# Minibinder variants against a DUF2200 domain-containing protein

Target sequence: MNTTPKHDEQMAKLTFASVYPHYVTKIEKKGRTKDELHQVIEWLTGFDENKLQELINDKVTFKTFFEKATLNSNAHLIKGVICGYRIEDIQTPLTQQVRYLDKVVDELAKGKKMEKILRSE

Starting binder sequence: NDDDGYSEEDKEVFRRGMKLFGEVDKIYDEAVAKKPSKRIDQLYDEIEKLIYIIDASVQSISKKELEELAKETYKKVDELKAHL

Structure prediction before any mutation:
């Protein structure tokens, strides 16, 4: 359940560009669109389309990706399990932010309504 | 509390991935201690990416596709071990 410091370090070094095609495949196999994927990512990170494309082209790490982000103020409402980890229990902020992204992409792939994914209070 | 719809089979994938992650960390540390190289670093990063993708994809790709990713992962682990 808990990550180790080395696991957290490894996650920080992953590039967004190396993971992004996988997100696209994951959601498209379930009938969702790349436009919907971008809406979810942009909601979470505050990026616009041009910035997101720039970060992909520059092959930025997740560390850099989230350093440049303005995390949505409602991101803390993203709770539950993703890939065997309970998000609210994650201690390392960057690891938690990556898992926020993983969780909302997973919800999109599982057919959750956009208004439920894009948390509001 | 069905762990957001994960089957026992899915959870086993996560457990095996976490175990492999720890094994790879040890192999990497030993390989670097012997003779650091860009290839060792590249293998380590590629293995970590593959473990991440497997975990993220367990419910969205076929068992055959999952097996192909696992085979690729273990092939890279074997190459990393060759640097010991």
């Amino acid at each position: 359940m808990n990550t180790t410091p080395k696991h957290d370090e490894q996650m920080a070094k992953l590039t967004f560009a190396s993971v992004y095609p996988h997100y696209v495949t994951k959601i498209e196999k379930k009938g969702r669109t790349k436009d919907e994927l971008h809406q979810v990512i942009e909601w979470l990170t505050g990026f616009d389309e041009n910035k997101l494309q720039e970060l992909i082209n520059d092959k930025v790490t997740f560390k850099t990706f989230f350093e440049k982000a303005t995390l949505n103020s409602n991101a803390h409402l993203i709770k539950g399990v993703i890939c065997g980890y309970r998000i609210e229990d994650i201690q390392t902020p960057l690891t938690q932010q990556v898992r926020y992204l993983d969780k909302v992409v997973d919800e999109l792939a599982k057919g959750k309504k956009m208004e439920k994914i894009l948390r509001s209070e | 509390n069905d762990d957001d719809g994960y089957s026992e089979e899915d959870k086993e994938v996560f457990r095996r991935g976490m175990k492999l992650f720890g094994e790879v960390d040890k192999i990497y540390d030993e390989a670097v201690a012997k003779k650091p190289s860009k290839r060792i670093d590249q293998l380590y990063d590629e293995i970590e990416k593959l473990i991440y993708i497997i975990d993220a994809s367990v419910q969205s790709i076929s068992k055959k596709e999952l097996e192909e990713l696992a085979k690729e992962t273990y092939k890279k682990v074997d190459e990393l071990k060759a640097h010991l």

All structures and binding changes described here are computed predictions, not measurements.

## The binder's first helix

The first candidate changes binder Met18, which rests against target Tyr85, to Glu. Predicted verdict: a gain, so this becomes the parent for further edits. Glu18 and binder Phe14 now touch target Met1. The site may prefer a polar side chain.

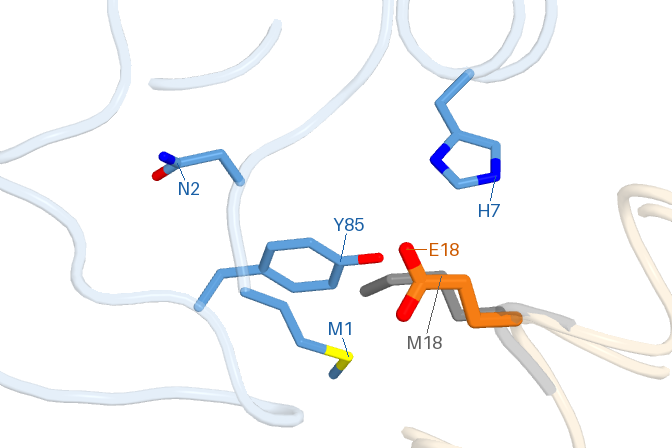
Met18 (gray) to Glu (orange), with target Met1, His7 and Tyr85 in blue. Here and below, any dashes link polar atoms that lie close in one sampled model; the text counts only contacts that most of the models share.

## Around target Tyr23 and Asp102

Next, binder Asp4 goes to Lys and Ala56 to Leu. Asp4 hydrogen-bonds to the target's Val81 backbone, and Ala56's backbone to target Lys26. Against the parent, the pair raises predicted affinity greatly and is carried forward. Lys4 makes no lasting contact, while Leu56 keeps the backbone bond and adds packing against target Tyr23 and Asp102. Better filling is plausible, though neither edit is isolated.

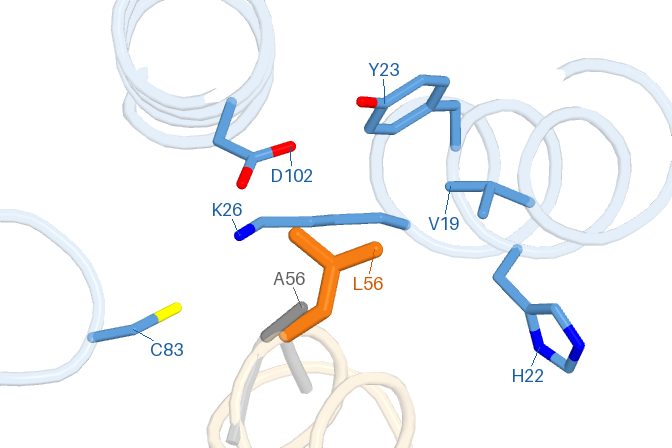
Ala56 to Leu, with target Tyr23, Lys26 and Asp102.

Binder Leu56, against target Tyr23 and Asp102, goes to His. The takeaway: predicted binding deteriorates sharply. No reliable pose emerges; perhaps a rigid, polar ring fits this space poorly.

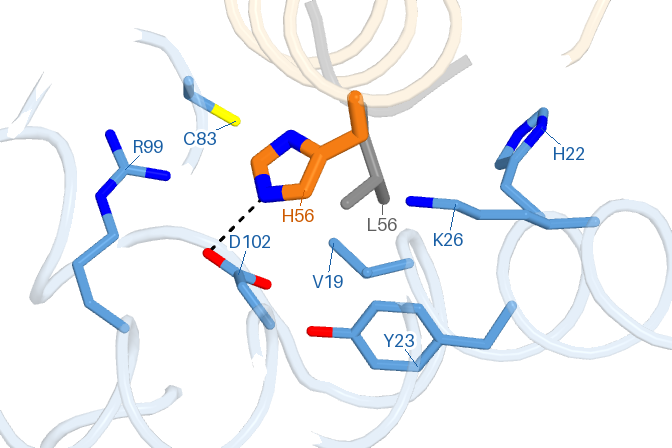
Leu56 to His, with target Tyr23, Arg99 and Asp102.

Here's what Leu56 to Met does at that same site: it greatly lowers predicted affinity. Met keeps leucine's partners and adds target Cys83, while binder Asp2 loses a salt bridge to target Arg86. The local contacts don't explain the drop; leucine's branched shape may matter.

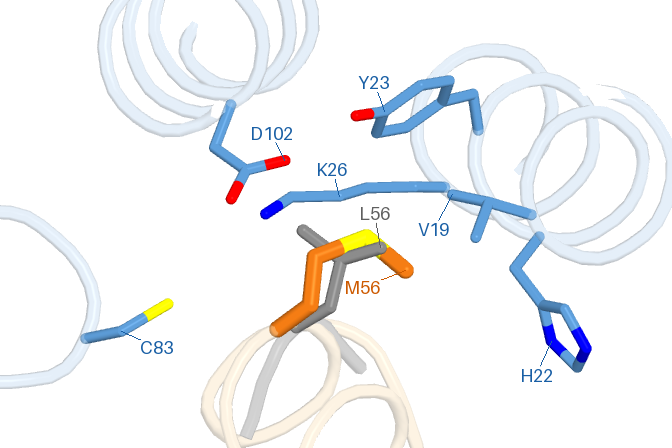
Leu56 to Met, with target Tyr23, Cys83 and Asp102.

Binder Tyr52 to Asn replaces a ring that lies against target Met11, Leu14, Val19 and Arg99 and hydrogen-bonds to Asp102. Computed verdict: a large loss. The binder cannot be placed with confidence. Asn is probably too short and polar to cover this largely hydrophobic patch.

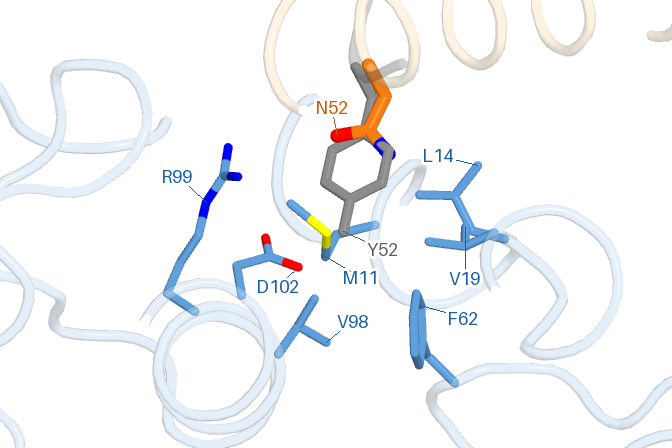
Tyr52 to Asn, laid onto the parent's pose, with target Met11, Leu14, Val19 and Asp102.

## The target's Gln10 helix and neighboring sites

Binder Asp45 and Glu48 both go to Phe. Asp45 hydrogen-bonds to target Gln10 and pairs with Lys13; Glu48 touches Gln10. With the parent as baseline, modelled affinity rises, and this candidate becomes the parent. Phe45 covers target Gln10, Lys13 and Leu14, Phe48 covers His7, Gln10 and Met11, and binder Asp25 gains a hydrogen bond to target His7. Together the rings probably bury more surface.

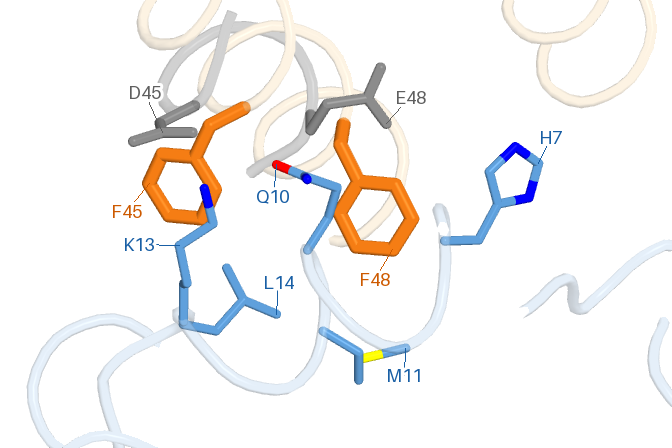
Asp45 and Glu48 to Phe, with target His7, Gln10, Met11, Lys13 and Leu14.

Binder Phe45, on that patch, goes to Trp, and Ile53, against target His22, to His. The takeaway: predicted binding deteriorates badly. Both keep their partners, but binder Tyr52 loses packing against target Val98 and Asp102. Either edit might unsettle the tyrosine.

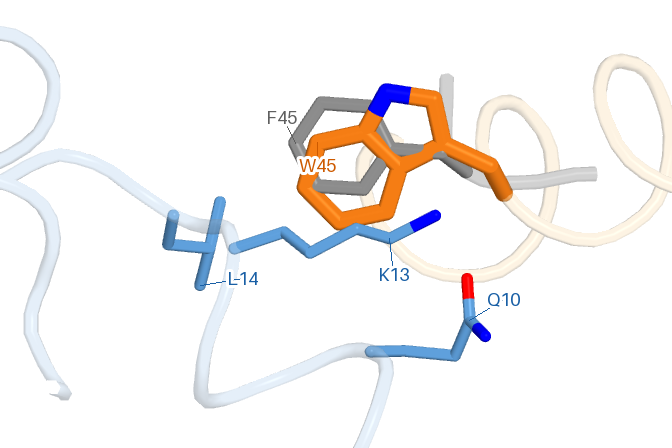
Phe45 to Trp, with target Gln10, Lys13 and Leu14.

Binder Tyr6, hydrogen-bonded to the target's Cys83 backbone, goes to Leu, and Leu56, against target Tyr23 and Asp102, to Lys. Here's what the pair does: it lowers expected affinity steeply. Leu6 loses contact. Lys56 forms a salt bridge with target Asp102 but sits near Arg99, so repulsion, the missing hydrogen bond or both could be responsible.

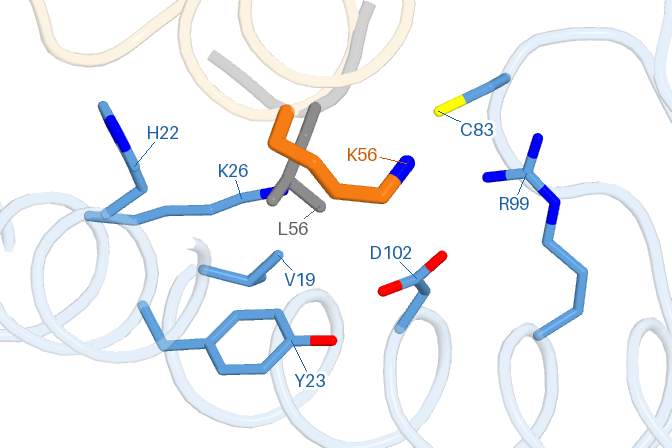
Leu56 to Lys, with target Tyr23, Arg99 and Asp102.

Binder Phe48, spanning target His7, Gln10 and Met11, goes to Val. Predicted verdict: neutral, and the parent stays. Val reaches only Gln10, suggesting that the ring's extra contacts are dispensable.

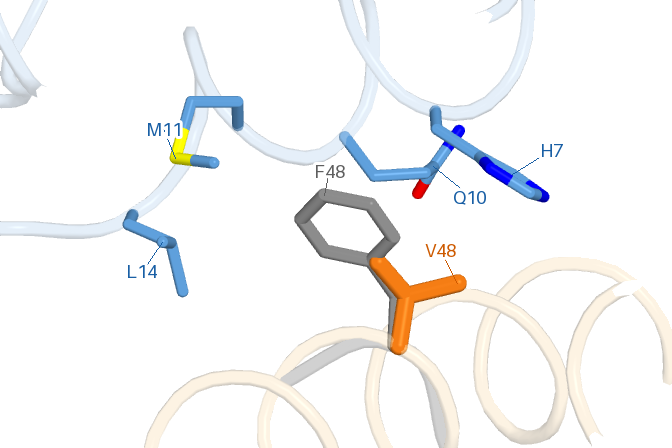
Phe48 to Val, with target His7, Gln10 and Met11.

## The interface rim

Binder Glu18, which has no persistent contact in this parent, goes to Asn. The edit keeps computed affinity near baseline and is not retained. Asn touches target Met1; a negative charge seems unnecessary here.

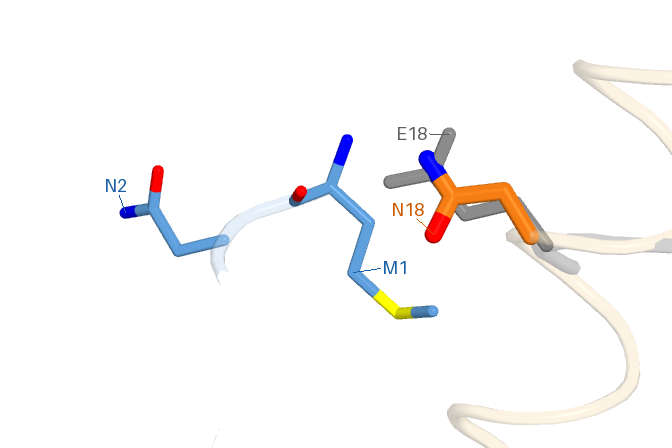
Glu18 to Asn, with target Met1 and Asn2.

Binder Gly5, which grazes target Lys110, goes to Asp, and Arg16, without a steady partner, to Lys. The takeaway: predicted binding holds steady, leaving the parent in place. Asp5 rests against Lys110 without a salt bridge and Lys16 remains free, so both seem peripheral.

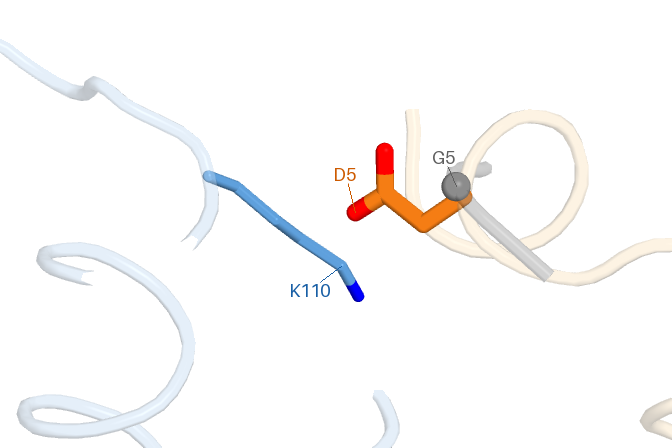
Gly5 to Asp, with target Lys110.

## Across the binder's two contact helices

Binder Phe45 goes to Met and Phe48 to Tyr, replacing both rings beside target Gln10. Here's what this does: it leaves modelled affinity about unchanged, and the parent stands. Met45 keeps the same partners, and Tyr48 adds target Leu14. Both probably supply comparable packing.

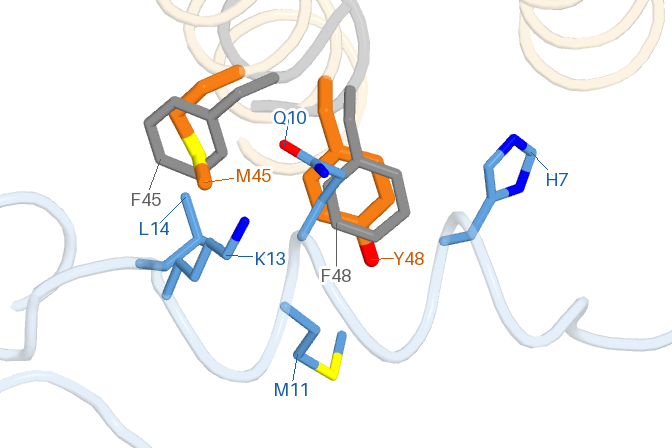
Phe45 to Met and Phe48 to Tyr, with target Gln10, Met11 and Leu14.

Binder Phe21, against target His7, goes to Gln, and Ile53, against target His22, to Lys. Predicted verdict: a loss. Gln21 still meets His7, but Lys53 only brushes His22, and binder Leu56 loses its backbone bond to target Lys26. Reduced hydrophobic packing at either site could contribute.

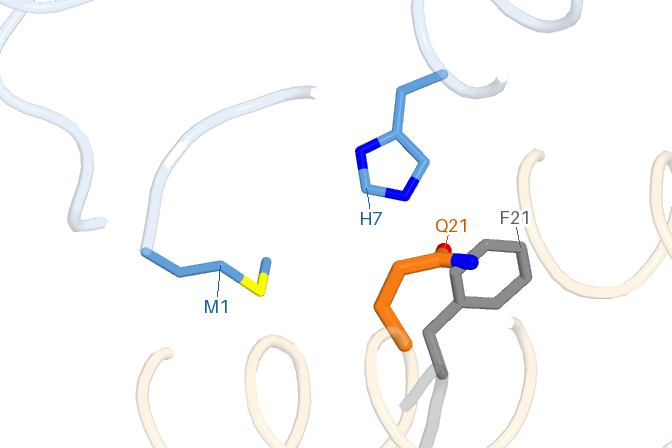
Phe21 to Gln, with target Met1 and His7.

Binder Asp2, salt-bridged to target Arg86, goes to Gln, and Phe45, over target Gln10, Lys13 and Leu14, to Glu. Expected affinity stays at the parent's baseline, and neither edit is kept. Gln2 only skims target Lys112, while Glu45 pairs with Lys13. The new salt bridge may offset the lost contacts.

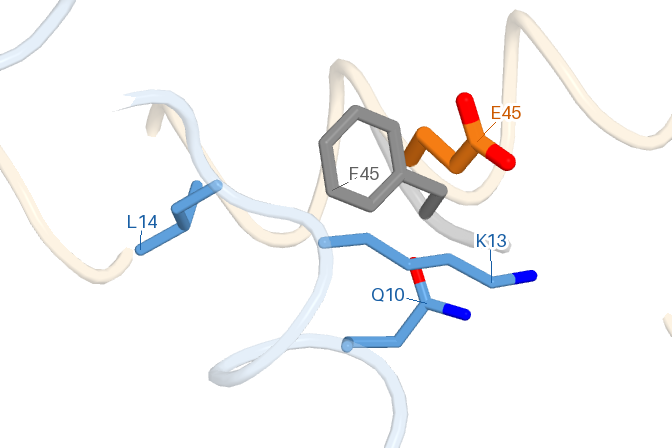
Phe45 to Glu, with target Gln10, Lys13 and Leu14.

The binder's rings beside target Gln10 change again, Phe45 to Trp and Phe48 to Leu. The takeaway: computed binding deteriorates. Trp45 shifts toward target Ser18 and hydrogen-bonds to the Lys13 backbone, while Leu48 touches only Gln10. Since Val48 is tolerated, tryptophan's bulk is the likelier cause, though it is never tested alone.

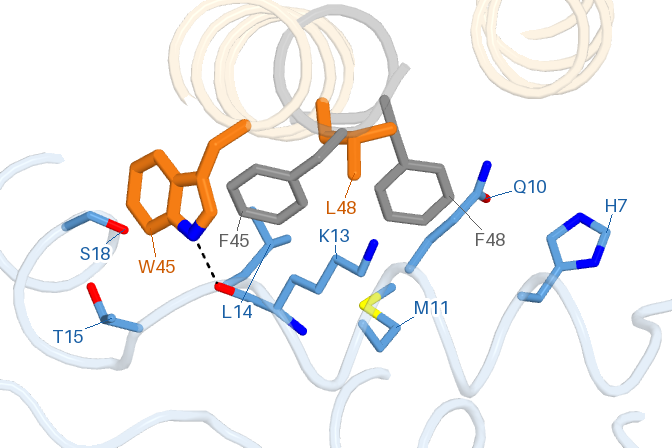
Phe45 to Trp and Phe48 to Leu, with target Gln10, Lys13 and Ser18.

Binder Glu18 goes to His and Ala70 to Lys; neither old residue has a steady target partner. Here's what the pair does: it keeps predicted affinity about level, so the parent remains. His18 meets target Met1, Gly84 and Tyr85 and bonds to the Cys83 backbone, while Lys70 stays free. Binder Asp25 loses target His7, possibly cancelling any benefit.

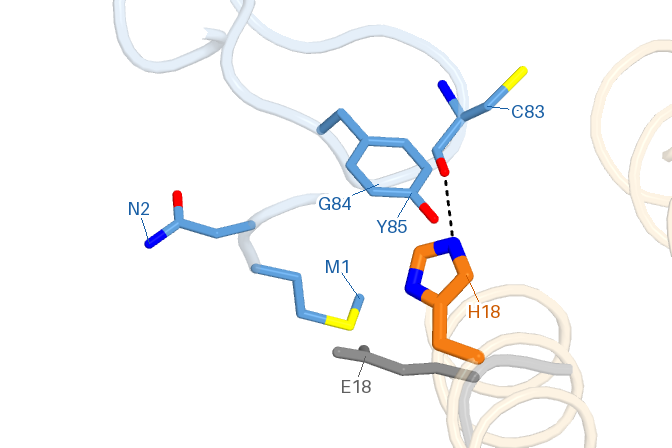
Glu18 to His, with target Met1, Cys83, Gly84 and Tyr85.

Binder Tyr52, reaching from target Met11 to Asp102, goes to Leu, and Ile53, against target His22, to Thr. Modelled verdict: a loss. Thr53 retains His22, but Leu52 only grazes target Met11, Leu14 and Arg99 and cannot hydrogen-bond to Asp102. This fits a need for tyrosine's reach, although Thr53 may contribute.

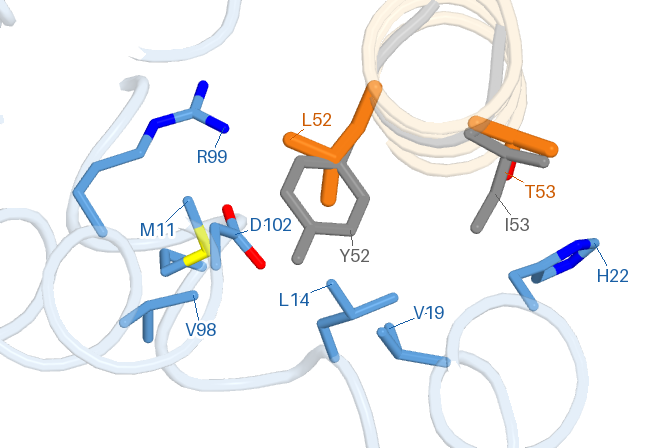
Tyr52 to Leu and Ile53 to Thr, with target Met11, Leu14, His22 and Asp102.

Binder Phe14, against target Cys83 and Gly84, goes to His, and Phe45, over target Gln10, Lys13 and Leu14, to Glu. Relative to the parent, predicted affinity falls. His14 keeps its partners and bonds to the Cys83 backbone, Glu45 pairs with Lys13, and binder Gln59 loses its hydrogen bond to target Lys110. Glu45 is tolerated in another pairing, which suggests that position 14 prefers a nonpolar ring.

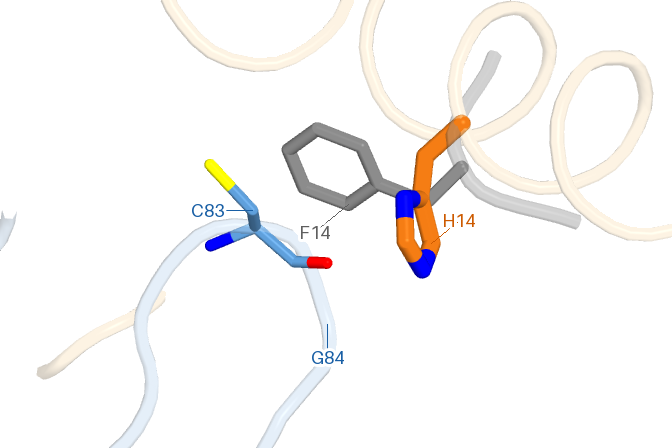
Phe14 to His, with target Cys83 and Gly84.

## The whole interface

The best design carries Asp4 to Lys, Met18 to Glu, Asp45 to Phe, Glu48 to Phe and Ala56 to Leu. It is predicted to bind far better than the start, with a confidently modelled interface.

Best binder sequence: NDDKGYSEEDKEVFRRGEKLFGEVDKIYDEAVAKKPSKRIDQLYFEIFKLIYIIDLSVQSISKKELEELAKETYKKVDELKAHL

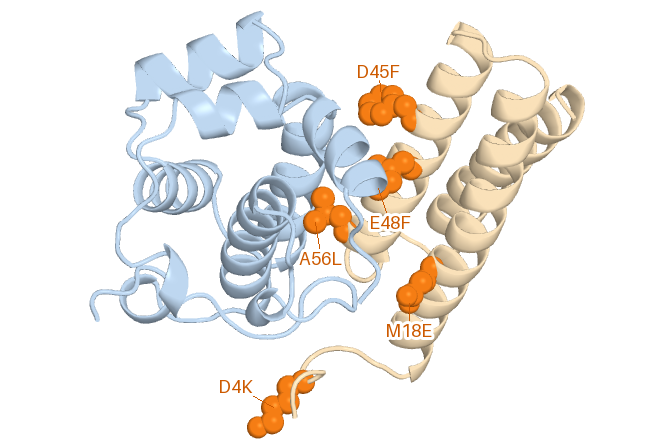
The final complex, with the target pale blue, the binder pale orange and side chains that differ from the start as orange spheres.

The predictions favor two anchors on the binder's second helix. Tyr52 covers target Met11, Leu14 and Val19 while hydrogen-bonding to Asp102, and Leu56 sets a branched hydrophobic side chain against target Tyr23. On evidence from paired edits only, they also favor keeping binder Tyr6, Phe14, Phe21 and Ile53.

Binder positions 45 and 48 do well as a Phe pair but are permissive: candidates with Met or Glu at 45, or Val or Tyr at 48, hold level. Position 18 favors a polar residue over Met.

The predictions argue against shrinking Tyr52 or replacing Leu56 with His or Met and, less cleanly, against Lys56, Trp45 and polar residues at 53. Extra contacts alone do not ensure better predicted binding.